The target is an XRE family transcriptional regulator from Eubacteriales, possibly just one domain of it.

Target sequence: MDVKKSEIAEEISRLCEERNITSYELAKRSGLQESSVRNMFQKGTTPTYRTLLKMCEGLGLTIPQFFDRSSFLEKLPTEEKELMSIYLKLDQKDRGHLVAYARKLIAQNEKETTL

Starting binder: DIRRFARAMKSGTVSVSELSAIIDREFGDEPASTRSYVKKVLRWADEFLRAMENSDDDDDDDEFDDILEFLLTHLSKYPLGLRLVRRILRR

Folding the sequences together gives this model.
Amino acid sequence: MDVKKSEIAEEISRLCEERNITSYELAKRSGLQESSVRNMFQKGTTPTYRTLLKMCEGLGLTIPQFFDRSSFLEKLPTEEKELMSIYLKLDQKDRGHLVAYARKLIAQNEKETTL
Amino acid sequence: DIRRFARAMKSGTVSVSELSAIIDREFGDEPASTRSYVKKVLRWADEFLRAMENSDDDDDDDEFDDILEFLLTHLSKYPLGLRLVRRILRR
Repeated sequence: MDVKKSEIAEEISRLCEERNITSYELAKRSGLQESSVRNMFQKGTTPTYRTLLKMCEGLGLTIPQFFDRSSFLEKLPTEEKELMSIYLKLDQKDRGHLVAYARKLIAQNEKETTL
Repeated sequence: DIRRFARAMKSGTVSVSELSAIIDREFGDEPASTRSYVKKVLRWADEFLRAMENSDDDDDDDEFDDILEFLLTHLSKYPLGLRLVRRILRR
């Protein structure tokens, strides 16, 4: 009997928890059965690549983005990890405000660069 | 070449544990972060291959090609990835 939990399933579960997305909501967005998503979270089983692709699409990600996000967070310097930790603790509404402000700053930098 | 490498992983001819050991033993001059990245690519590919084998779904050819694309995309990020593939296929 294999009881080892999937690293991939754990990452999807963590992302859903951080975004306050239930297994029902993820399944609905992904075109999957809720029971399949719940079983994956509860048992820690590895989704097939195609199932992961559907879940990532429901989360607004590609699989390369999903994989690199996990690896990127592991490699970040302390200050950047702190920023990501703050973002991940925010509710969805405040995350949107933070992203909007960041986009405003990027637009300001681009105007200065083109000068 | 990636296809043959993935076939070796699928069949169990080479394990993720063995690959990780080779990375540390023979490519130890690479940065630790680079070695960790490549090891993670291999662990995820292995999970996908095992999930594909345990599935009742008959779409294995399409799924295997998707896993190949995953491997190619991420192993190509650093020279270490493709050097490892060549190292394994030479034996």

Every structure and effect on binding described here was computed, not measured in an experiment.

## Candidate 1: Ser33 and Glu63

This candidate put glutamate in place of the binder's Ser33 and methionine in place of its Glu63. Ser33, in helix 3, had rested against the target's Lys75 and hydrogen-bonded to it through backbone. Glu63, in helix 4, had packed on the target's Tyr49 and hydrogen-bonded to its backbone.

Predicted binding deteriorated sharply, and the starting design remained the current lead. The complex could not be modelled reliably. Methionine cannot reproduce glutamate's hydrogen bond, but either mutation could have been responsible.

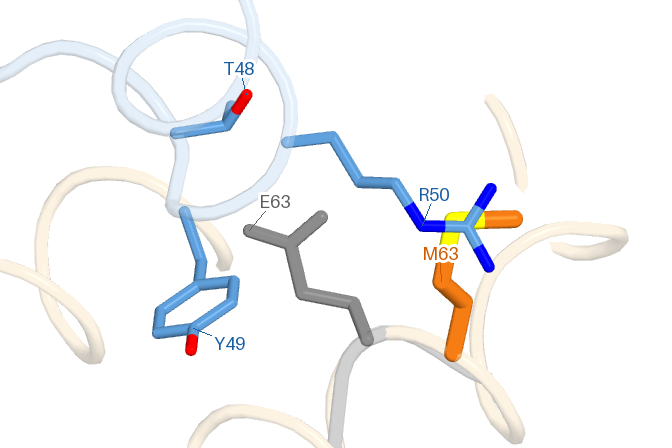
Methionine in place of Glu63, overlaid on the earlier design's pose near target Thr48, Tyr49 and Arg50, with the old side chain gray, the new one orange and target residues blue. The close-ups each come from a single predicted structure, whose polar contacts are dashed; the discussion ignores those that don't recur across predictions.

## Candidate 2: Phe48

Tyrosine went in place of Phe48, a helix 3 residue that had sat against the target's Ile8, Tyr49 and Leu52.

With this mutation in the current lead, modelled binding weakened, so it was dropped. Tyrosine touched the same residues. Its added hydroxyl probably fitted poorly in this greasy patch, where it found no hydrogen-bond partner.

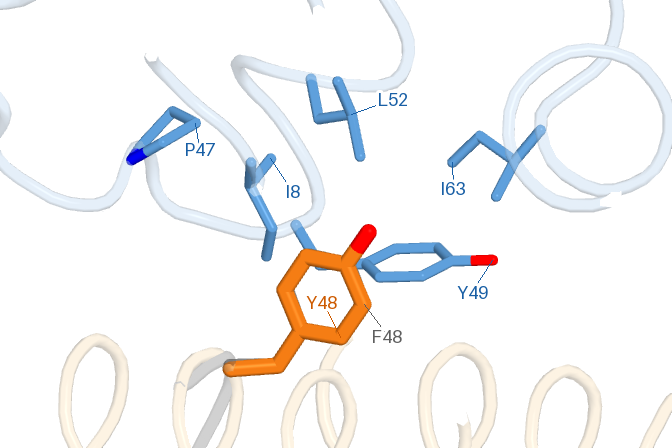
Tyrosine in place of Phe48, with target Ile8, Tyr49 and Leu52.

## Candidate 3: Tyr37 and Glu47

Helix 3 took methionine in place of Tyr37 and asparagine in place of Glu47. Tyr37 had lain against the target's Phe67, Ser71 and Lys75 and hydrogen-bonded to Asp68. Glu47 had touched the target's Ile8 and hydrogen-bonded to Ser6, Thr46 and the backbone of Glu7.

Binding was expected to fall steeply, and neither mutation was kept. No trustworthy binding arrangement emerged. Methionine lacks tyrosine's hydroxyl and asparagine is shorter than glutamate, so hydrogen bonds may have failed at either site.

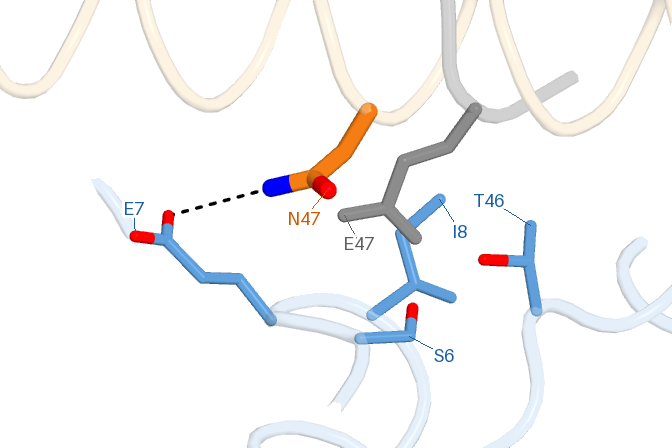
Asparagine in place of Glu47, with target Ser6, Glu7, Ile8 and Thr46.

## Candidate 4: Lys40

Next came methionine in place of Lys40. This helix 3 lysine had packed on the target's Phe67 and Ser71, hydrogen-bonded to Ser70 and formed a salt bridge with Glu74.

Against the current lead, this was predicted to make a poorer binder, and it was set aside. Methionine touched the target's Phe67, Phe72 and Leu73. The binder's Ala32 and Arg35 reached target Glu82, while its Trp44 stopped packing on target Glu7. The new contacts apparently did not make up for losing lysine's charge and hydrogen bonding.

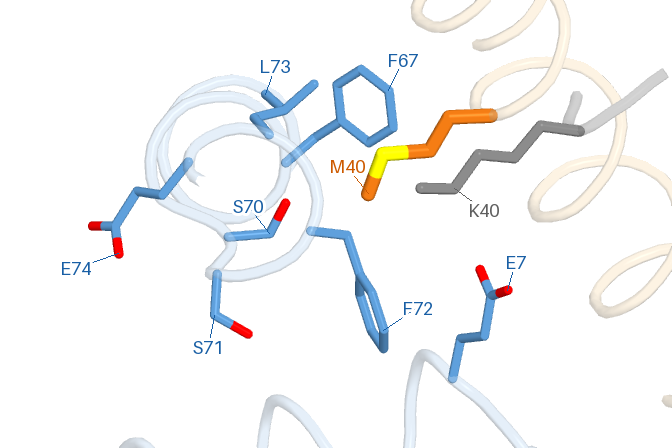
Methionine in place of Lys40, with target Phe67, Ser70, Phe72, Leu73 and Glu74.

## Candidate 5: Val41 and Phe48

This one combined alanine in place of Val41 with leucine in place of Phe48, both in helix 3. Val41 had touched the target's Phe67, and Phe48 its Ile8, Tyr49 and Leu52.

Computed binding improved, and the pair was carried forward as the current lead. Ala41 still met Phe67, while Leu48 kept Ile8 and Tyr49 but no longer reached Leu52. Smaller nonpolar side chains may have let the helix sit more comfortably, though neither mutation was tested alone.

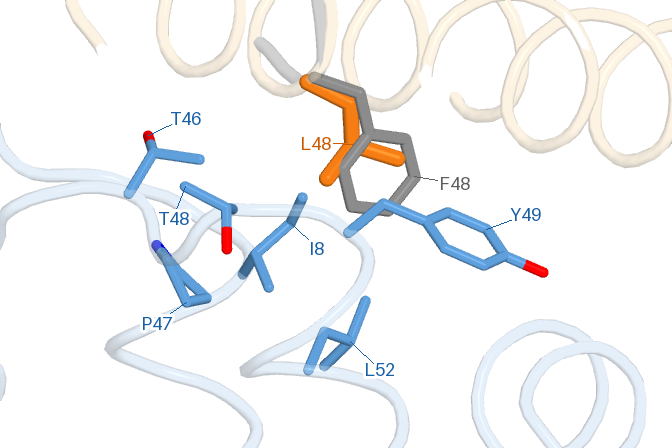
Leucine in place of Phe48, with target Ile8, Tyr49 and Leu52.

## Candidate 6: Ala8

Phenylalanine went in place of the binder's Ala8, a helix 1 residue with no consistent contact with the target.

Predicted binding remained comparable, and the current lead stood. The ring made no lasting contact either, presumably because it lay away from the interface.

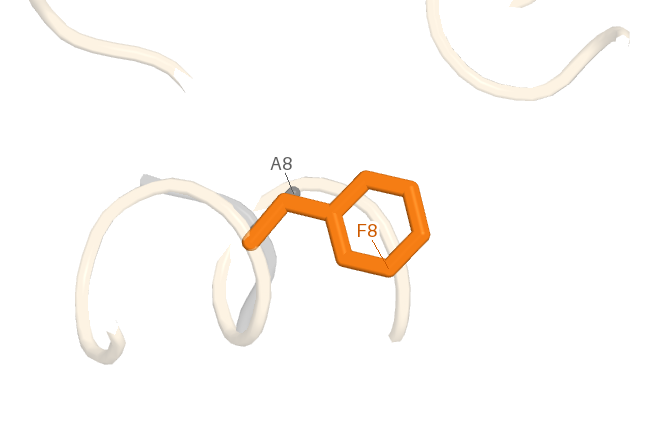
Phenylalanine in place of Ala8, with no target residue close enough to draw.

## Candidate 7: Lys40 and Glu47

Here the binder had histidine in place of Lys40 and threonine in place of Glu47. Lys40 had bonded with the target's Ser70 and Glu74, and Glu47 with its Ser6, Thr46 and Glu7 backbone.

Introducing both greatly weakened modelled binding, so they were discarded. His40 hydrogen-bonded to the target's Glu7 and Glu74 but lacked the salt bridge, and the binder's Arg43 paired with Glu74 instead. Thr47 touched the target's Ile8 and Thr46 without hydrogen bonding. Either shorter side chain could have contributed to the loss.

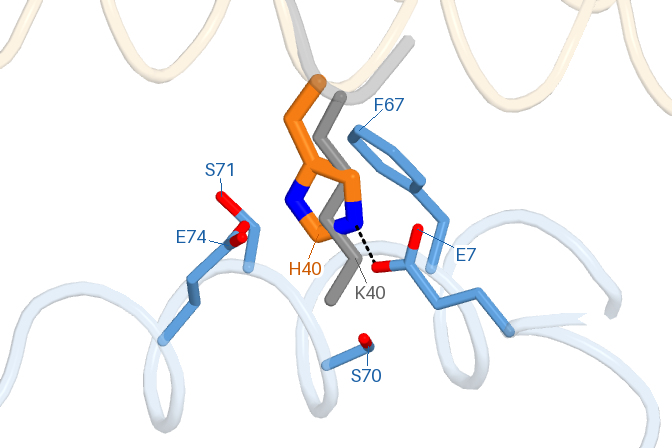
Histidine in place of Lys40, with target Glu7, Phe67, Ser70, Ser71 and Glu74.

## Candidate 8: Asp66

The mutation was tyrosine in place of Asp66, in helix 4. In the current lead, this aspartate had leaned on the target's Tyr49 and formed a salt bridge with Arg50.

Binding was expected to stay about flat, so Asp66 stayed. Tyrosine kept the Tyr49 contact and gave up the salt bridge, suggesting that this charge pair contributed little overall.

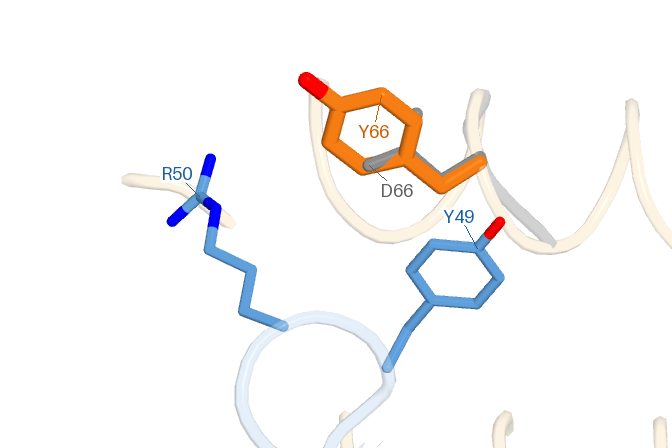
Tyrosine in place of Asp66, with target Tyr49 and Arg50.

## Candidate 9: Trp44 and Glu47

This candidate had phenylalanine in place of Trp44 and glutamine in place of Glu47. Trp44, in helix 3, had hydrogen-bonded to the target's Glu7 and packed on Ile8, Glu11, Phe66, Phe67 and Ser70. Glu47 had bonded to the target's Ser6, Thr46 and Glu7 backbone.

The pair was predicted to make a poorer binder than the current lead and was not kept. Phe44 lay against the target's Ile8, Leu52, Phe66 and Phe67 but lost the Glu7 bond. Of glutamate's hydrogen bonds, Gln47 retained only the one to Ser6. Polar losses at either position could explain the decline.

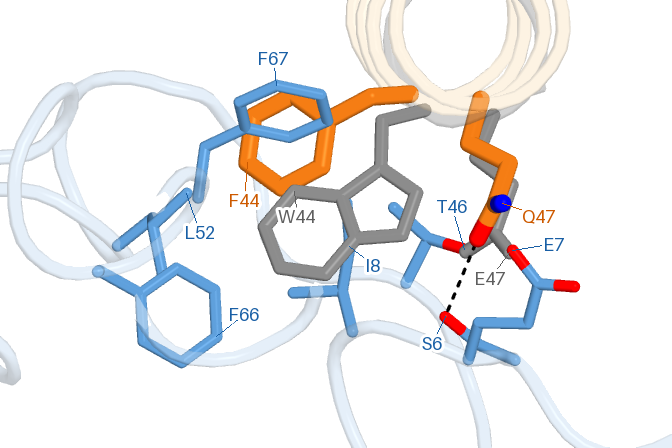
Phenylalanine in place of Trp44 and glutamine in place of Glu47, with target Ser6, Glu7, Ile8, Thr46, Phe66 and Phe67.

## Candidate 10: Glu63

Aspartate went in place of Glu63, which had packed on the target's Tyr49 and hydrogen-bonded to its backbone.

Computed binding held roughly steady, and the current lead was unchanged. The shorter acid only grazed the target's Thr48, Tyr49 and Arg50. Elsewhere, binder Lys40 gained packing on target Glu74, and binder Ser33 lost packing on target Lys75. The hydrogen bond to Tyr49 seemed dispensable.

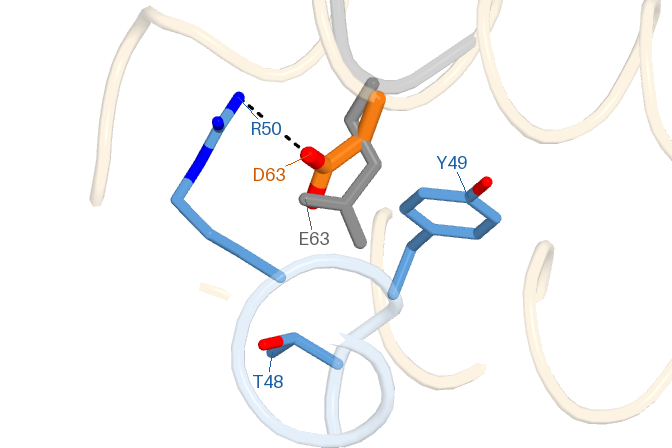
Aspartate in place of Glu63, with target Thr48, Tyr49 and Arg50.

## Candidate 11: Trp44

Phenylalanine in place of Trp44 was now tried alone. The tryptophan had spanned the target's Ile8, Glu11, Phe66, Phe67 and Ser70 while hydrogen-bonding to Glu7.

Predicted binding deteriorated, so tryptophan stayed. Phenylalanine held on to Ile8, Phe66 and Phe67 but lost the polar neighbours. Tryptophan probably suited this site because its broad ring covers the nonpolar patch while its NH donates a hydrogen bond at the edge.

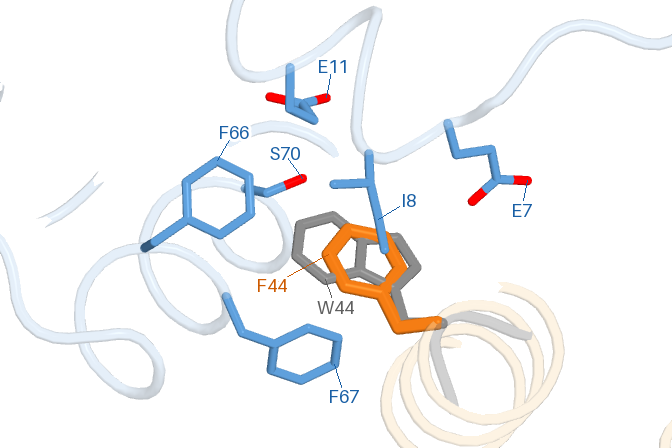
Phenylalanine in place of Trp44, with target Glu7, Ile8, Glu11, Phe66, Phe67 and Ser70.

## Candidate 12: Glu47

Histidine went in place of Glu47. The glutamate had hydrogen-bonded to the target's Ser6, Thr46 and Glu7 backbone, despite lying near Glu7's own negative charge.

Modelled binding weakened relative to the current lead, and the mutation was dropped. Histidine touched only Thr46, and the binder's Arg43 stopped packing on target Glu7. The carboxylate's hydrogen bonds were apparently worth more than any relief from charge repulsion.

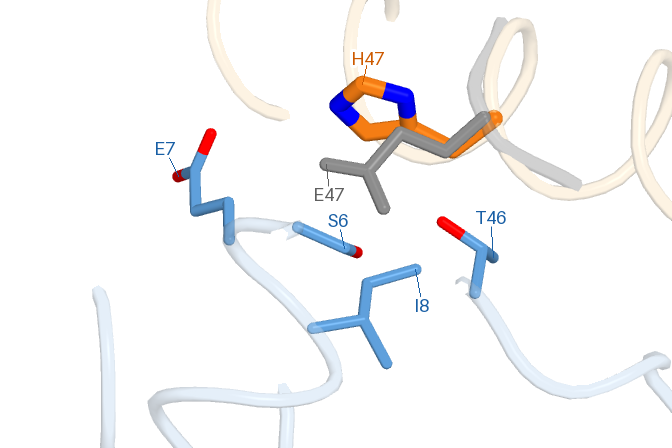
Histidine in place of Glu47, with target Ser6, Glu7, Ile8 and Thr46.

## Candidate 13: Leu48

This candidate put tyrosine in place of Leu48, which had nestled against the target's Ile8 and Tyr49.

Binding was expected to drop a long way, so leucine stayed. Tyrosine reached the target's Leu52 as well, but further along helix 3, Ser33 and Tyr37 lost packing on target Lys75 and Ser71, respectively. As in candidate 2, a bulky ring with a polar tip seemed a poor match, and here it may have nudged the helix.

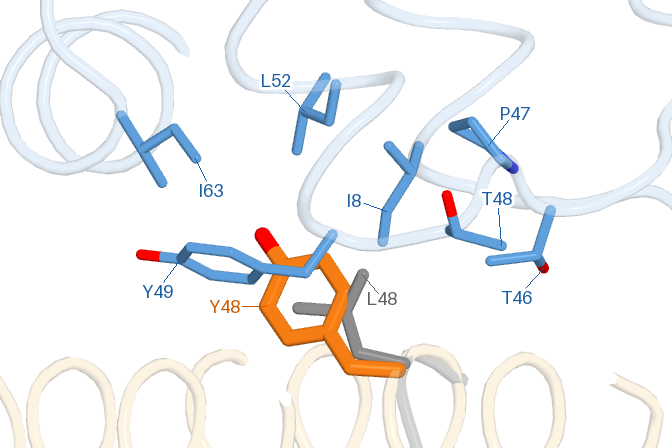
Tyrosine in place of Leu48, with target Ile8, Tyr49 and Leu52.

## Candidate 14: Glu47

Tryptophan went in place of Glu47, the hydrogen-bond partner of the target's Ser6, Thr46 and Glu7 backbone.

This was predicted to make a much poorer binder than the current lead and was discarded. Tryptophan lay against those residues and Ile8 but hydrogen-bonded to none. The binder's Arg43 and Ile67 also lost packing on target Glu7 and Tyr49, respectively. Bulk was seemingly no substitute for a well-placed hydrogen-bond acceptor.

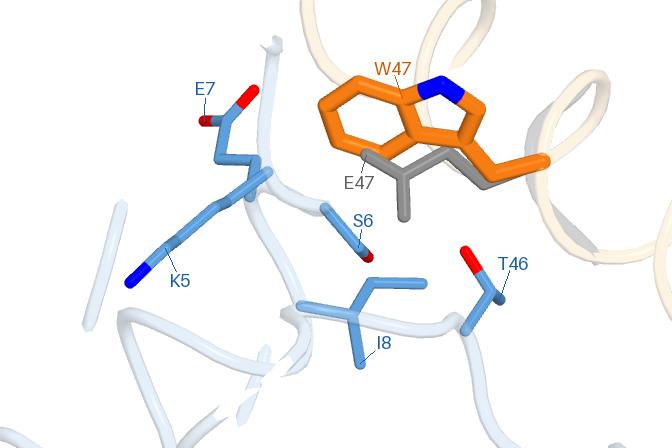
Tryptophan in place of Glu47, with target Ser6, Glu7, Ile8 and Thr46.

## Candidate 15: Asp66

Glycine went in place of Asp66, removing the side chain that had touched the target's Tyr49 and paired with Arg50.

Computed binding improved, and this became the current lead. Gly66 only brushed Tyr49, while the binder's Glu63 gained a hydrogen bond to the backbone of Arg50. Tyrosine had also removed the charge, without benefit, so the gain more likely came from making room for helix 4 to settle.

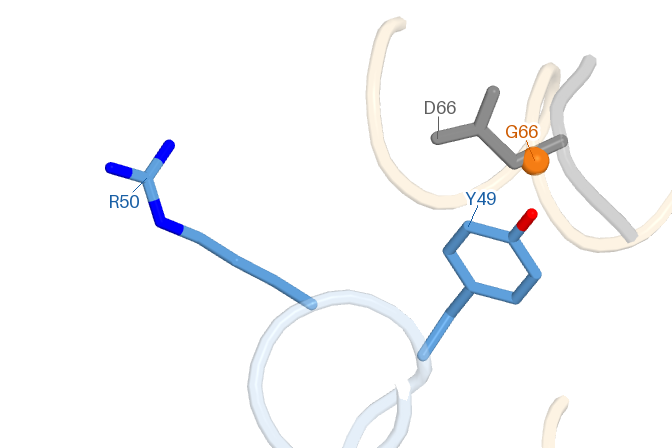
Glycine in place of Asp66, with target Tyr49 and Arg50.

## Candidate 16: Trp44 and Glu47

The mutations were leucine in place of Trp44 and threonine in place of Glu47. Trp44 had covered the target's Ile8, Phe66 and Phe67 and bonded to Glu7, while Glu47 had bonded to Ser6, Thr46 and the Glu7 backbone.

Predicted binding deteriorated severely, and the current lead was retained. The model gave no dependable placement on the target. Shrinking both side chains probably removed too much packing and hydrogen bonding, though their shares could not be separated.

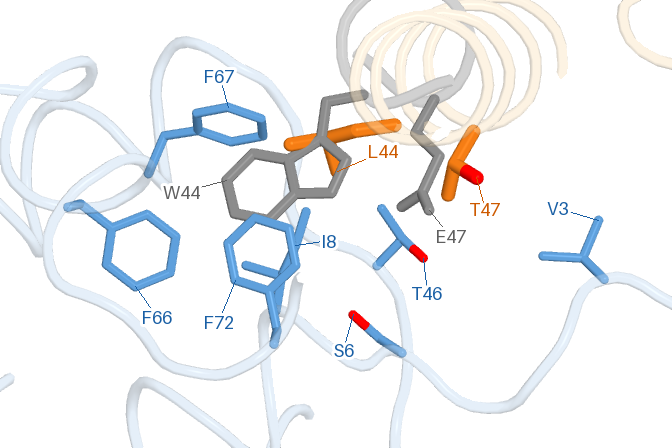
Leucine in place of Trp44 and threonine in place of Glu47, with target Ser6, Ile8, Thr46, Phe66 and Phe67.

## The final design

The best design overall was candidate 15, carrying Ala41, Leu48 and Gly66. It had a confidently modelled interface and was predicted to bind better than the start.

Final binder: DIRRFARAMKSGTVSVSELSAIIDREFGDEPASTRSYVKKALRWADELLRAMENSDDDDDDDEFDGILEFLLTHLSKYPLGLRLVRRILRR

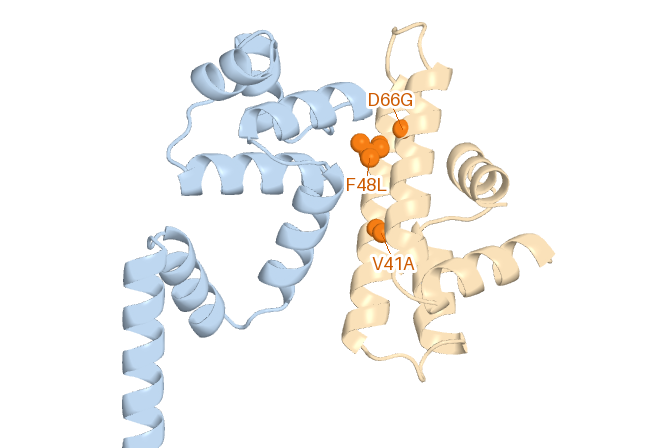
The whole final complex, with the target pale blue, the binder pale orange and the side chains that differ from the start as orange spheres.

The predictions favored a helix 3 that combined nonpolar packing with specific polar contacts. That meant tryptophan at 44, covering the target's Ile8, Phe66 and Phe67 and bonding to Glu7; glutamate at 47, accepting hydrogen bonds from its Ser6, Thr46 and Glu7 backbone; and lysine at 40, reaching its Ser70 and Glu74. The smaller nonpolar Ala41 and Leu48 were favored as a pair. Ser33 and Tyr37 also contacted the target, but were never changed alone.

In helix 4, the predictions favored glycine at 66 and accepted either acid at 63. The binder's Ile67, Phe70 and His74 packed on the target's Tyr49, Ile63, Pro64 and Phe67, though they went untested. The predictions argued against tyrosine at 48, methionine at 40, a smaller ring at 44, and trading the hydrogen bonds of Glu47 for bulk.